# Reading a minibinder interface on ribosomal protein bL21

The target is large ribosomal subunit protein bL21.

Target sequence: MFAVIKTGGKQYRVKENDVIFIELLEGKSGEPVFFNEVLMAGKGDDVETGKPDLKKVVEGTIVSQEKGPKLVIQKFRRRKNSKTRTGHRQLITKVRITAIKDA

Starting minibinder sequence: HHVRNEMRALLRRARARVFDRIEELKGPAIKPLDIADFFIEALNIINDTREAVEDAESDEEMREIAREGLEEAREYSENFREEILAKKRAAQ

This is the structural model for those sequences.
């Protein structure tokens, strides 16, 4: 059984016990999180889609708040001998999916 | 102002068509995970297009971005069944 959830403007395919990295949510490690925007669910050969959302909820537990991979902003060379790469990292939330339930 | 709102409306309708397309894709050879992959990728094309429209500097740029993105989403949607079936046959 899987679901497709929308959070932070992005879509994620999830199953029970998956770990996903999503846009920052408020909360501490160990706190539950609930995703109410469930766009699709599948079980066996069956697929349901919402219009726009299914009446389901996906539950998870916040594992950690982390800095994501470095995003390299490469400036075009304005000076003949300078190419500076500096990284900045977006804050992300690591979540373990614990359940996909009917709402 | 007017062009941006017009492009937003076109993209909303394209998003709605992705949901409708799922019902057309259901069938014995198309597995639920394949449908989920279609859904996510089709929505990614539309979302990326919407973001680019919001960042556009001129009406002309907005129209071009939306046209290209909507065409990409439509082509992906129309070709998906044939492409996935071809990949499955090749893997046998």

Every structure and binding outcome here comes from computation rather than experiment.

## Along the target's F2, V4 and R13

Round 1 tries P32F/N44Y in the binder's second helix. P32 nestles against the target's F2, D45 and V47, while N44 only brushes target Q11. What follows for predicted binding is a large impairment. The binder can no longer be placed reliably, perhaps because one or both rings lack room. The starting design remains the reference, the best design so far.

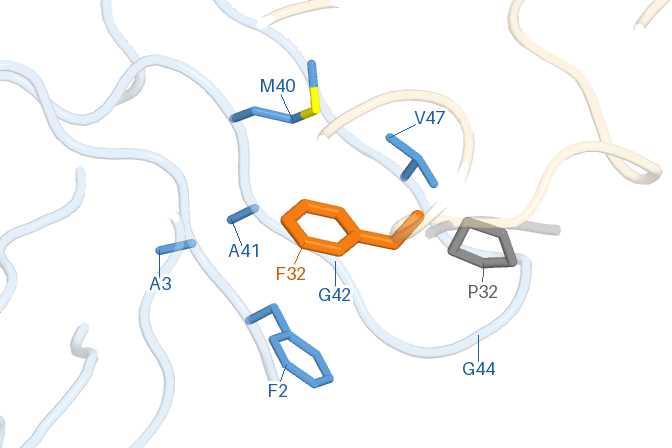
P32F near target F2, M40 and V47, with the old side chain gray, the new one orange and target residues blue. The close-ups each come from a single predicted structure, whose polar contacts are dashed; the discussion ignores those that don't recur across predictions.

Round 2 makes I22V/L33D. I22, in the binder's first helix, rests on target M40 and T49, and binder L33 lies against target F2 and R13. Our model suggests that the pair greatly enhances recognition, and it becomes the reference. V22 keeps the same partners, D33 forms a salt bridge with R13, and binder E23 gains a hydrogen bond to target T49. Either mutation could be responsible.

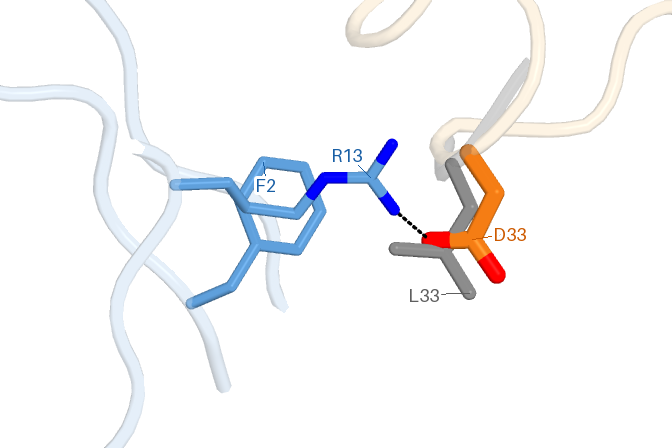
L33D beside target F2 and R13.

Round 3, D33L/I40V, removes that salt bridge and trims binder I40, which touches target V4 and R13. One would expect this variant to bind more tightly, so it takes over as the reference. L33 regains its earlier contacts, V40 meets target V4 and Q11, and binder N44 hydrogen-bonds to the Q11 backbone. Binder N47 moves from target Q11 to G9. Valine may let the helix settle better, though its effect is not isolated.

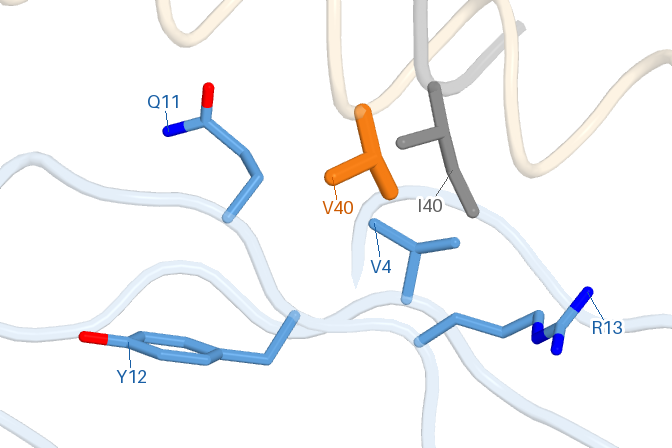
I40V among target V4, Q11, Y12 and R13.

Round 4 tests V40F, enlarging the side chain that sits against target V4 and Q11. The binder is predicted to hold the target far less firmly. F40 leans on target R13 instead, and binder N47 loses its close fit with target G9. The ring seems too bulky for the space valine fills.

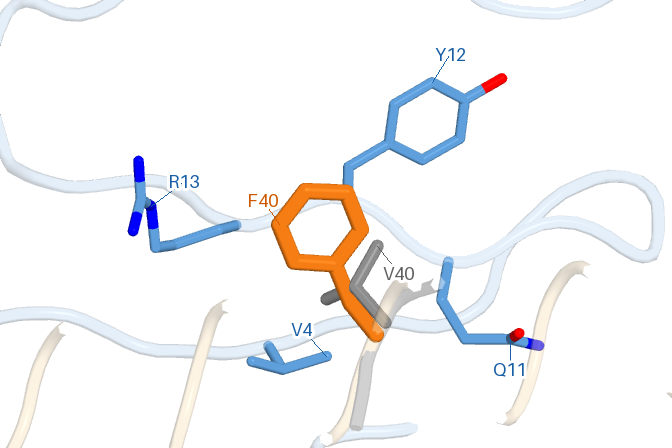
V40F among target V4, Q11, Y12 and R13.

Round 5 applies P32F/L33Q to two binder residues that share target F2, with P32 also reaching D45 and V47, and L33 reaching R13. The computed result is a severe impairment, and no trustworthy complex emerges. P32F is the common suspect with round 1, although it has company both times.

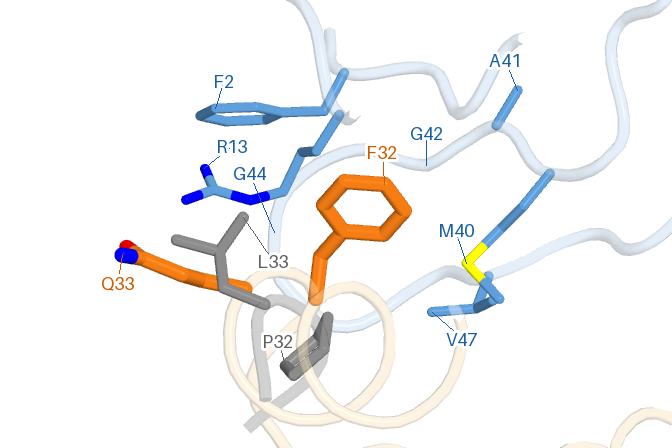
P32F/L33Q near target F2, R13, M40 and V47.

Round 6 brings L33Y/I65Q. Binder L33 covers target F2 and R13, while I65, in the binder's third helix, has no lasting target contact. The model suggests that these mutations hinder recognition. Y33 keeps both partners and adds hydrogen bonds to R13, but binder N44 loses its bond to the target's Q11 backbone and N47 leaves target G9. Local gains may come at a cost farther along the helix.

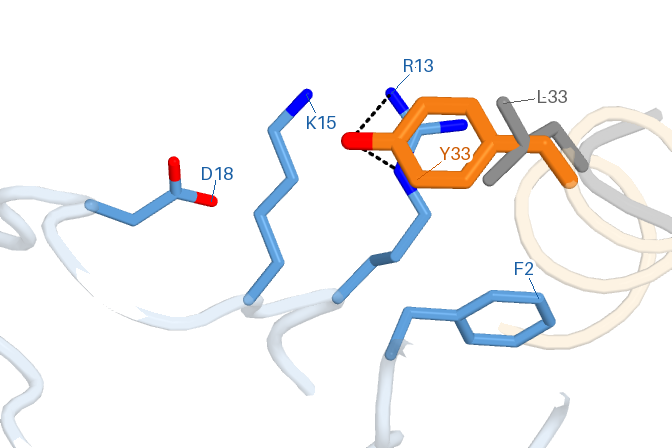
L33Y near target F2, R13, K15 and D18.

Round 7 combines V40M/E51A. Binder V40 contacts target V4 and Q11, and binder E51 sits near the similarly charged target E23. We would expect much weaker binding than the reference offers. M40 spreads across target Q11, Y12 and R13 but misses V4, and the binder shifts. Any relief from removing the charge is probably outweighed by the long methionine's poor fit.

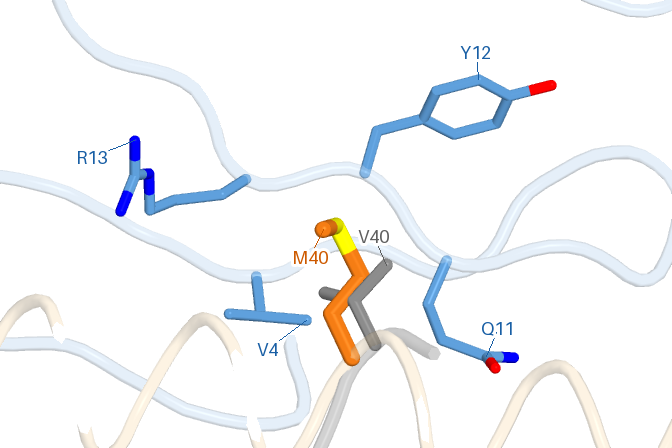
V40M among target V4, Q11, Y12 and R13.

## Toward the target's K75 and F76

Round 8 introduces D48Y/T49Y. Binder D48 grazes target K10, and binder T49 has no regular partner. In the model, the binder holds the target about as firmly, so the reference stays. Both tyrosines reach target F76, and Y48 also meets K75. The extra contact brings no clear predicted benefit.

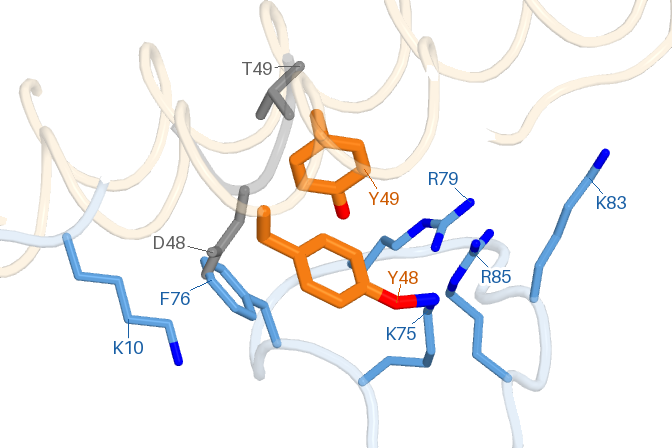
D48Y/T49Y near target K10, K75 and F76.

## Around the target's M40, V47 and T49

Round 9 shrinks two binder side chains with I35A/V40A. I35 only skims target M40, while V40 sits against target V4 and Q11. A large impairment of predicted binding follows, with no dependable placement of the binder. Two alanines may leave too little hydrophobic surface to seat the helix.

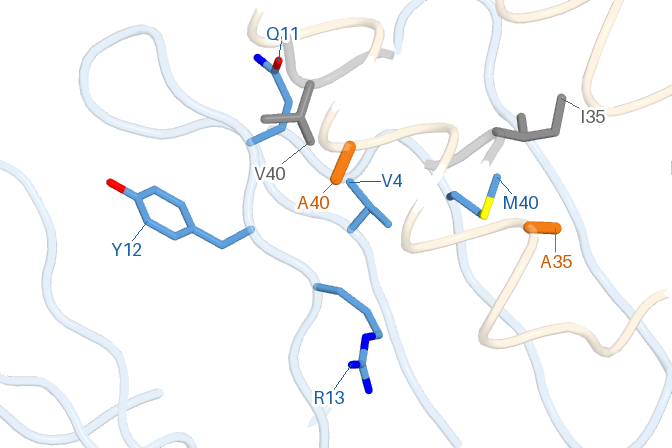
I35A/V40A near target V4, Q11, R13 and M40.

Round 10 makes I35L, changing the branching of the residue that skims target M40. Our model suggests that this enhances recognition, and the variant becomes the reference. L35 lightly touches target M40 and V47, and binder K26 now rests against V47. Leucine's shape, or its greater preference for helices, may help its neighbors settle.

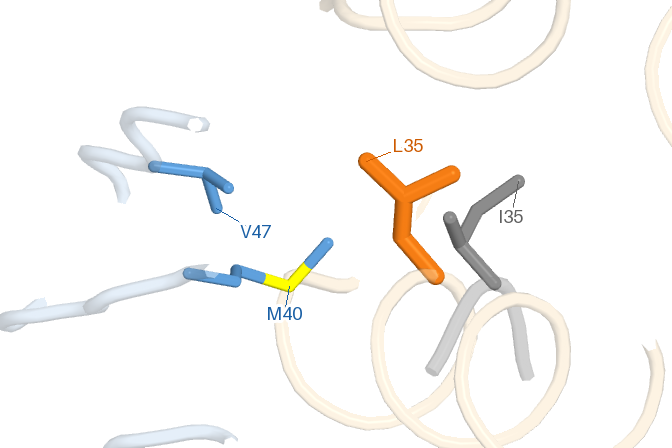
I35L beside target M40 and V47.

Round 11 tries E23A/I65A. Binder E23 hydrogen-bonds to target T49, whereas binder I65 makes no consistent contact. One would expect this variant to bind far more weakly. Neither alanine engages the target, and binder N44 loses its bond to the target's Q11 backbone. The missing hydrogen bonds are a plausible cause, but I65A might also loosen the binder's own fold.

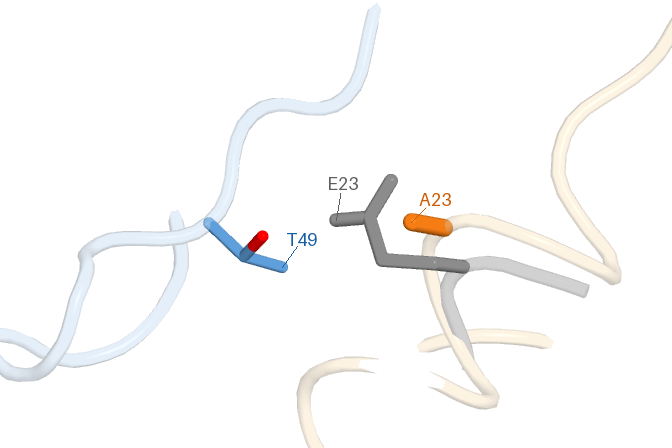
E23A beside target T49.

Round 12 pairs A16D/F39L. Binder A16 has no stable contact, while F39 spans the target's hydrophobic V4, L39 and M40. The modelled binder holds on far less firmly. Its new leucine reaches only M40, and D16 just grazes target K51. Binder F19 also loses target G50 and P52, and V22 loses M40, suggesting that the disturbance involves both helices.

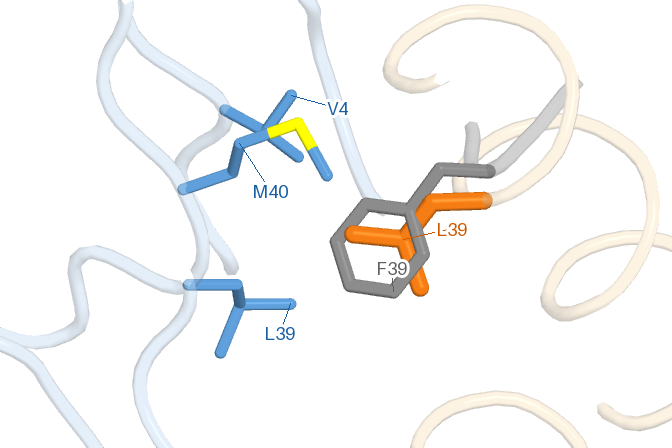
F39L against target V4, L39 and M40.

Round 13, F39L/E57D, replaces the same ring along with a binder loop residue that has no steady partner. The predicted effect on binding is an impairment. D57 forms a salt bridge with target K83, but the leucine again keeps only target M40. The new charge pair apparently cannot make up for the lost hydrophobic contact.

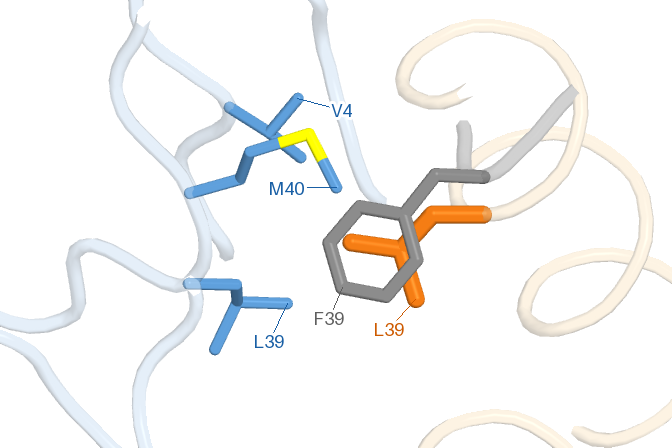
F39L with target V4, L39 and M40 drawn.

Round 14 makes F19I/N47D. Binder F19 lies over target G50 and P52, and binder N47 sits against target G9, hydrogen-bonding to its backbone. The calculations suggest that the pair hinders recognition. I19 scarcely reaches G50, and D47 bonds to target Q11 instead. Both could matter: isoleucine lacks a broad flat face, and aspartate lacks asparagine's hydrogen-bond donor.

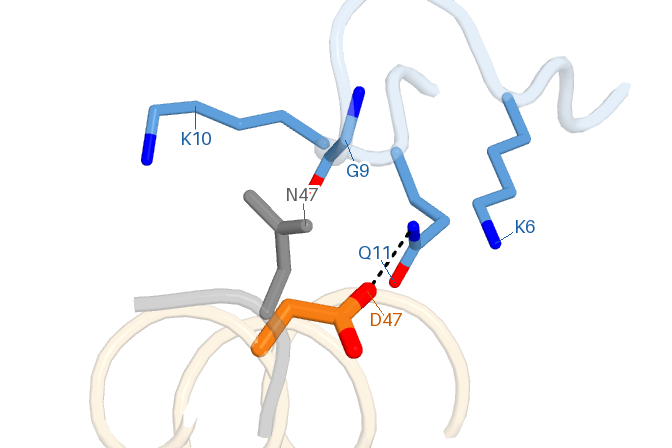
N47D near target K6, G9, K10 and Q11.

Round 15 tests F39L alone, removing the ring from target V4, L39 and M40. Weaker binding than the reference is expected. Only the M40 contact survives, the binder shifts, and its F19 and V22 lose their partners too. Here the cost belongs to one mutation, and the phenylalanine likely helps position the first helix as well as covering its own patch.

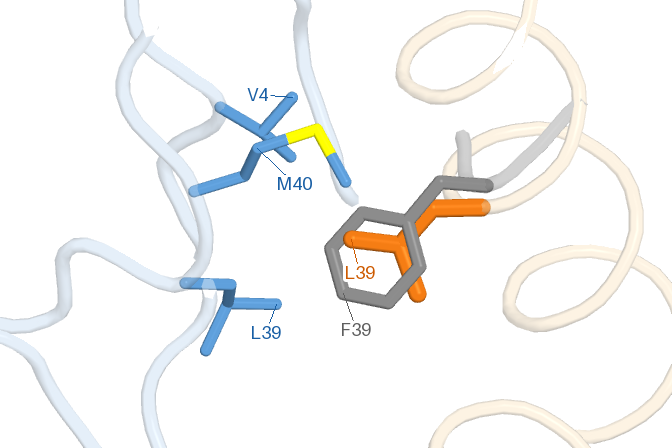
F39L beside target V4, L39 and M40.

## The target's F76 and its G9 to R13 stretch

Round 16 puts E68Y in the binder's third helix, where E68 makes glancing contact with target R77. The binder is predicted to hold the target less firmly. Y68 and binder T49, A52 and I65 all gather against target F76, while binder K26 loses its hydrogen bond to the target's V47 backbone. Engaging this outlying site may strain the main interface.

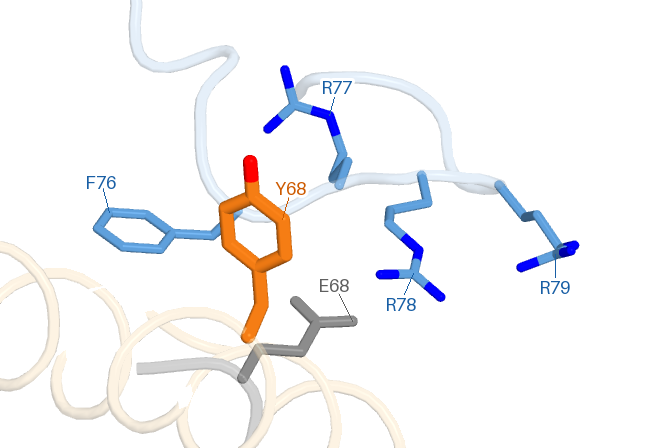
E68Y near target F76, R77, R78 and R79.

Round 17 uses N47S to shorten the binder residue that bonds to the target's G9 backbone. There is essentially no net effect on predicted binding, and the reference stands. S47 keeps that bond and adds one to target Q11. Binder E51 gains a salt bridge with target K10, while V40 loses touch with Q11. These changes appear to balance.

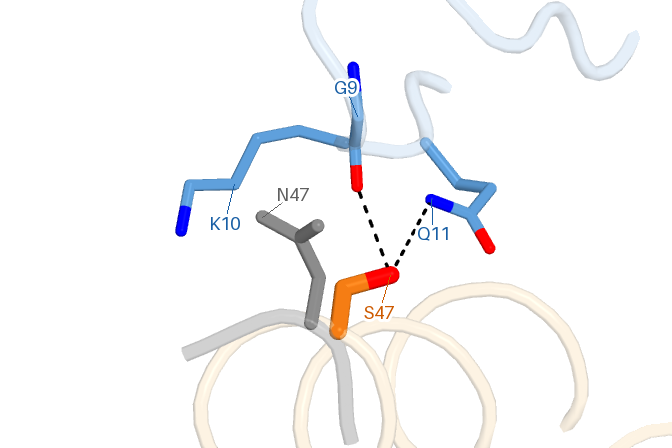
N47S beside target G9, K10 and Q11.

Round 18 tries N44E, where the binder's asparagine hydrogen-bonds to the backbone of target Q11. Our model suggests that this greatly hinders recognition. E44 hardly meets Q11, and binder N47 swings from target G9 toward Q11. Glutamate is longer, charged and unable to donate a hydrogen bond, which probably makes it a poor match for this backbone.

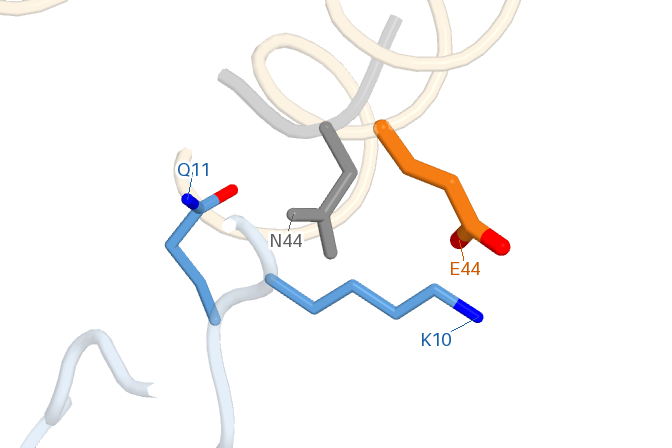
N44E beside target K10 and Q11.

Round 19 combines P32G/V40I. Binder P32 fits against target F2, D45 and V47, and V40 against target V4 and Q11. One would expect much weaker binding. G32 retains only faint contacts, I40 trades Q11 for target R13, and binder E23 and N44 lose their hydrogen bonds. Glycine's flexibility and isoleucine's extra bulk could each contribute.

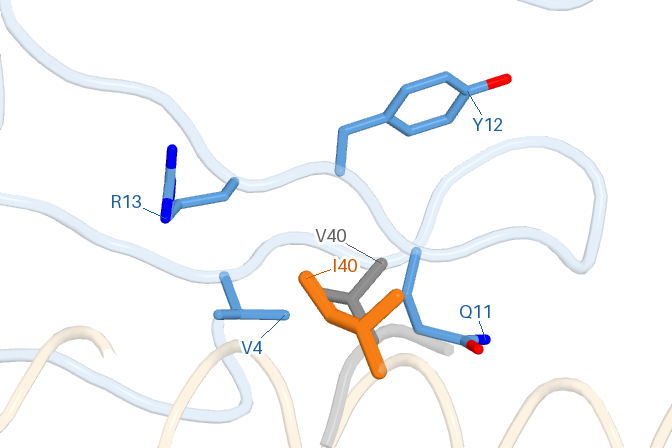
V40I among target V4, Q11, Y12 and R13.

## The whole interface

The best design overall is the round 10 variant, carrying I22V/I35L/V40 in place of the starting isoleucines. It is predicted to bind far better than the starting design.

Final sequence: HHVRNEMRALLRRARARVFDRVEELKGPAIKPLDLADFFVEALNIINDTREAVEDAESDEEMREIAREGLEEAREYSENFREEILAKKRAAQ

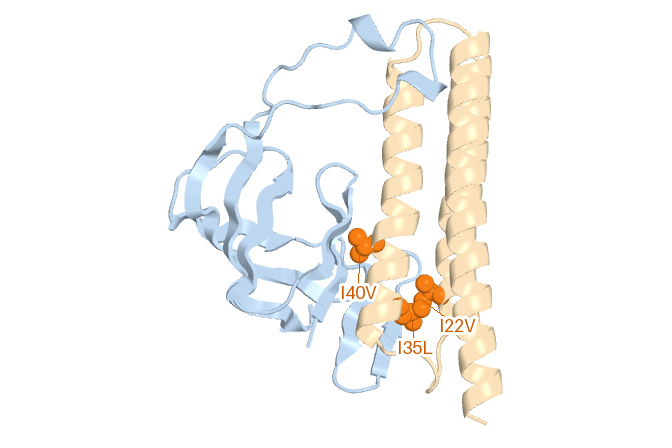
The final complex, with the target pale blue, the binder pale orange and side chains that differ from the start as orange spheres.

The predictions favor a binder whose second helix lays carefully sized hydrophobic side chains across the target's strands. The clearest preferences are phenylalanine at binder position 39, over target V4, L39 and M40, a compact valine at 40, and leucine at 35. Proline at 32 and leucine at 33 cover target F2, while binder F19 and V22 contribute from the first helix, although the evidence for these four comes only from paired mutations.

Around that core, the favored polar groups often meet the target's backbone: binder N44 at target Q11, asparagine or serine at 47 for target G9, and binder K26 at target V47. Binder E23 adds a hydrogen bond to target T49, and the untested binder D37 pairs with target R13.

The predictions argue against bulk at binder position 40, leucine at 39 and glutamate at 44, and more tentatively against replacing P32. Extra aromatic contact with target F76 brings no predicted gain, so the fit along the strands deserves priority over a larger footprint.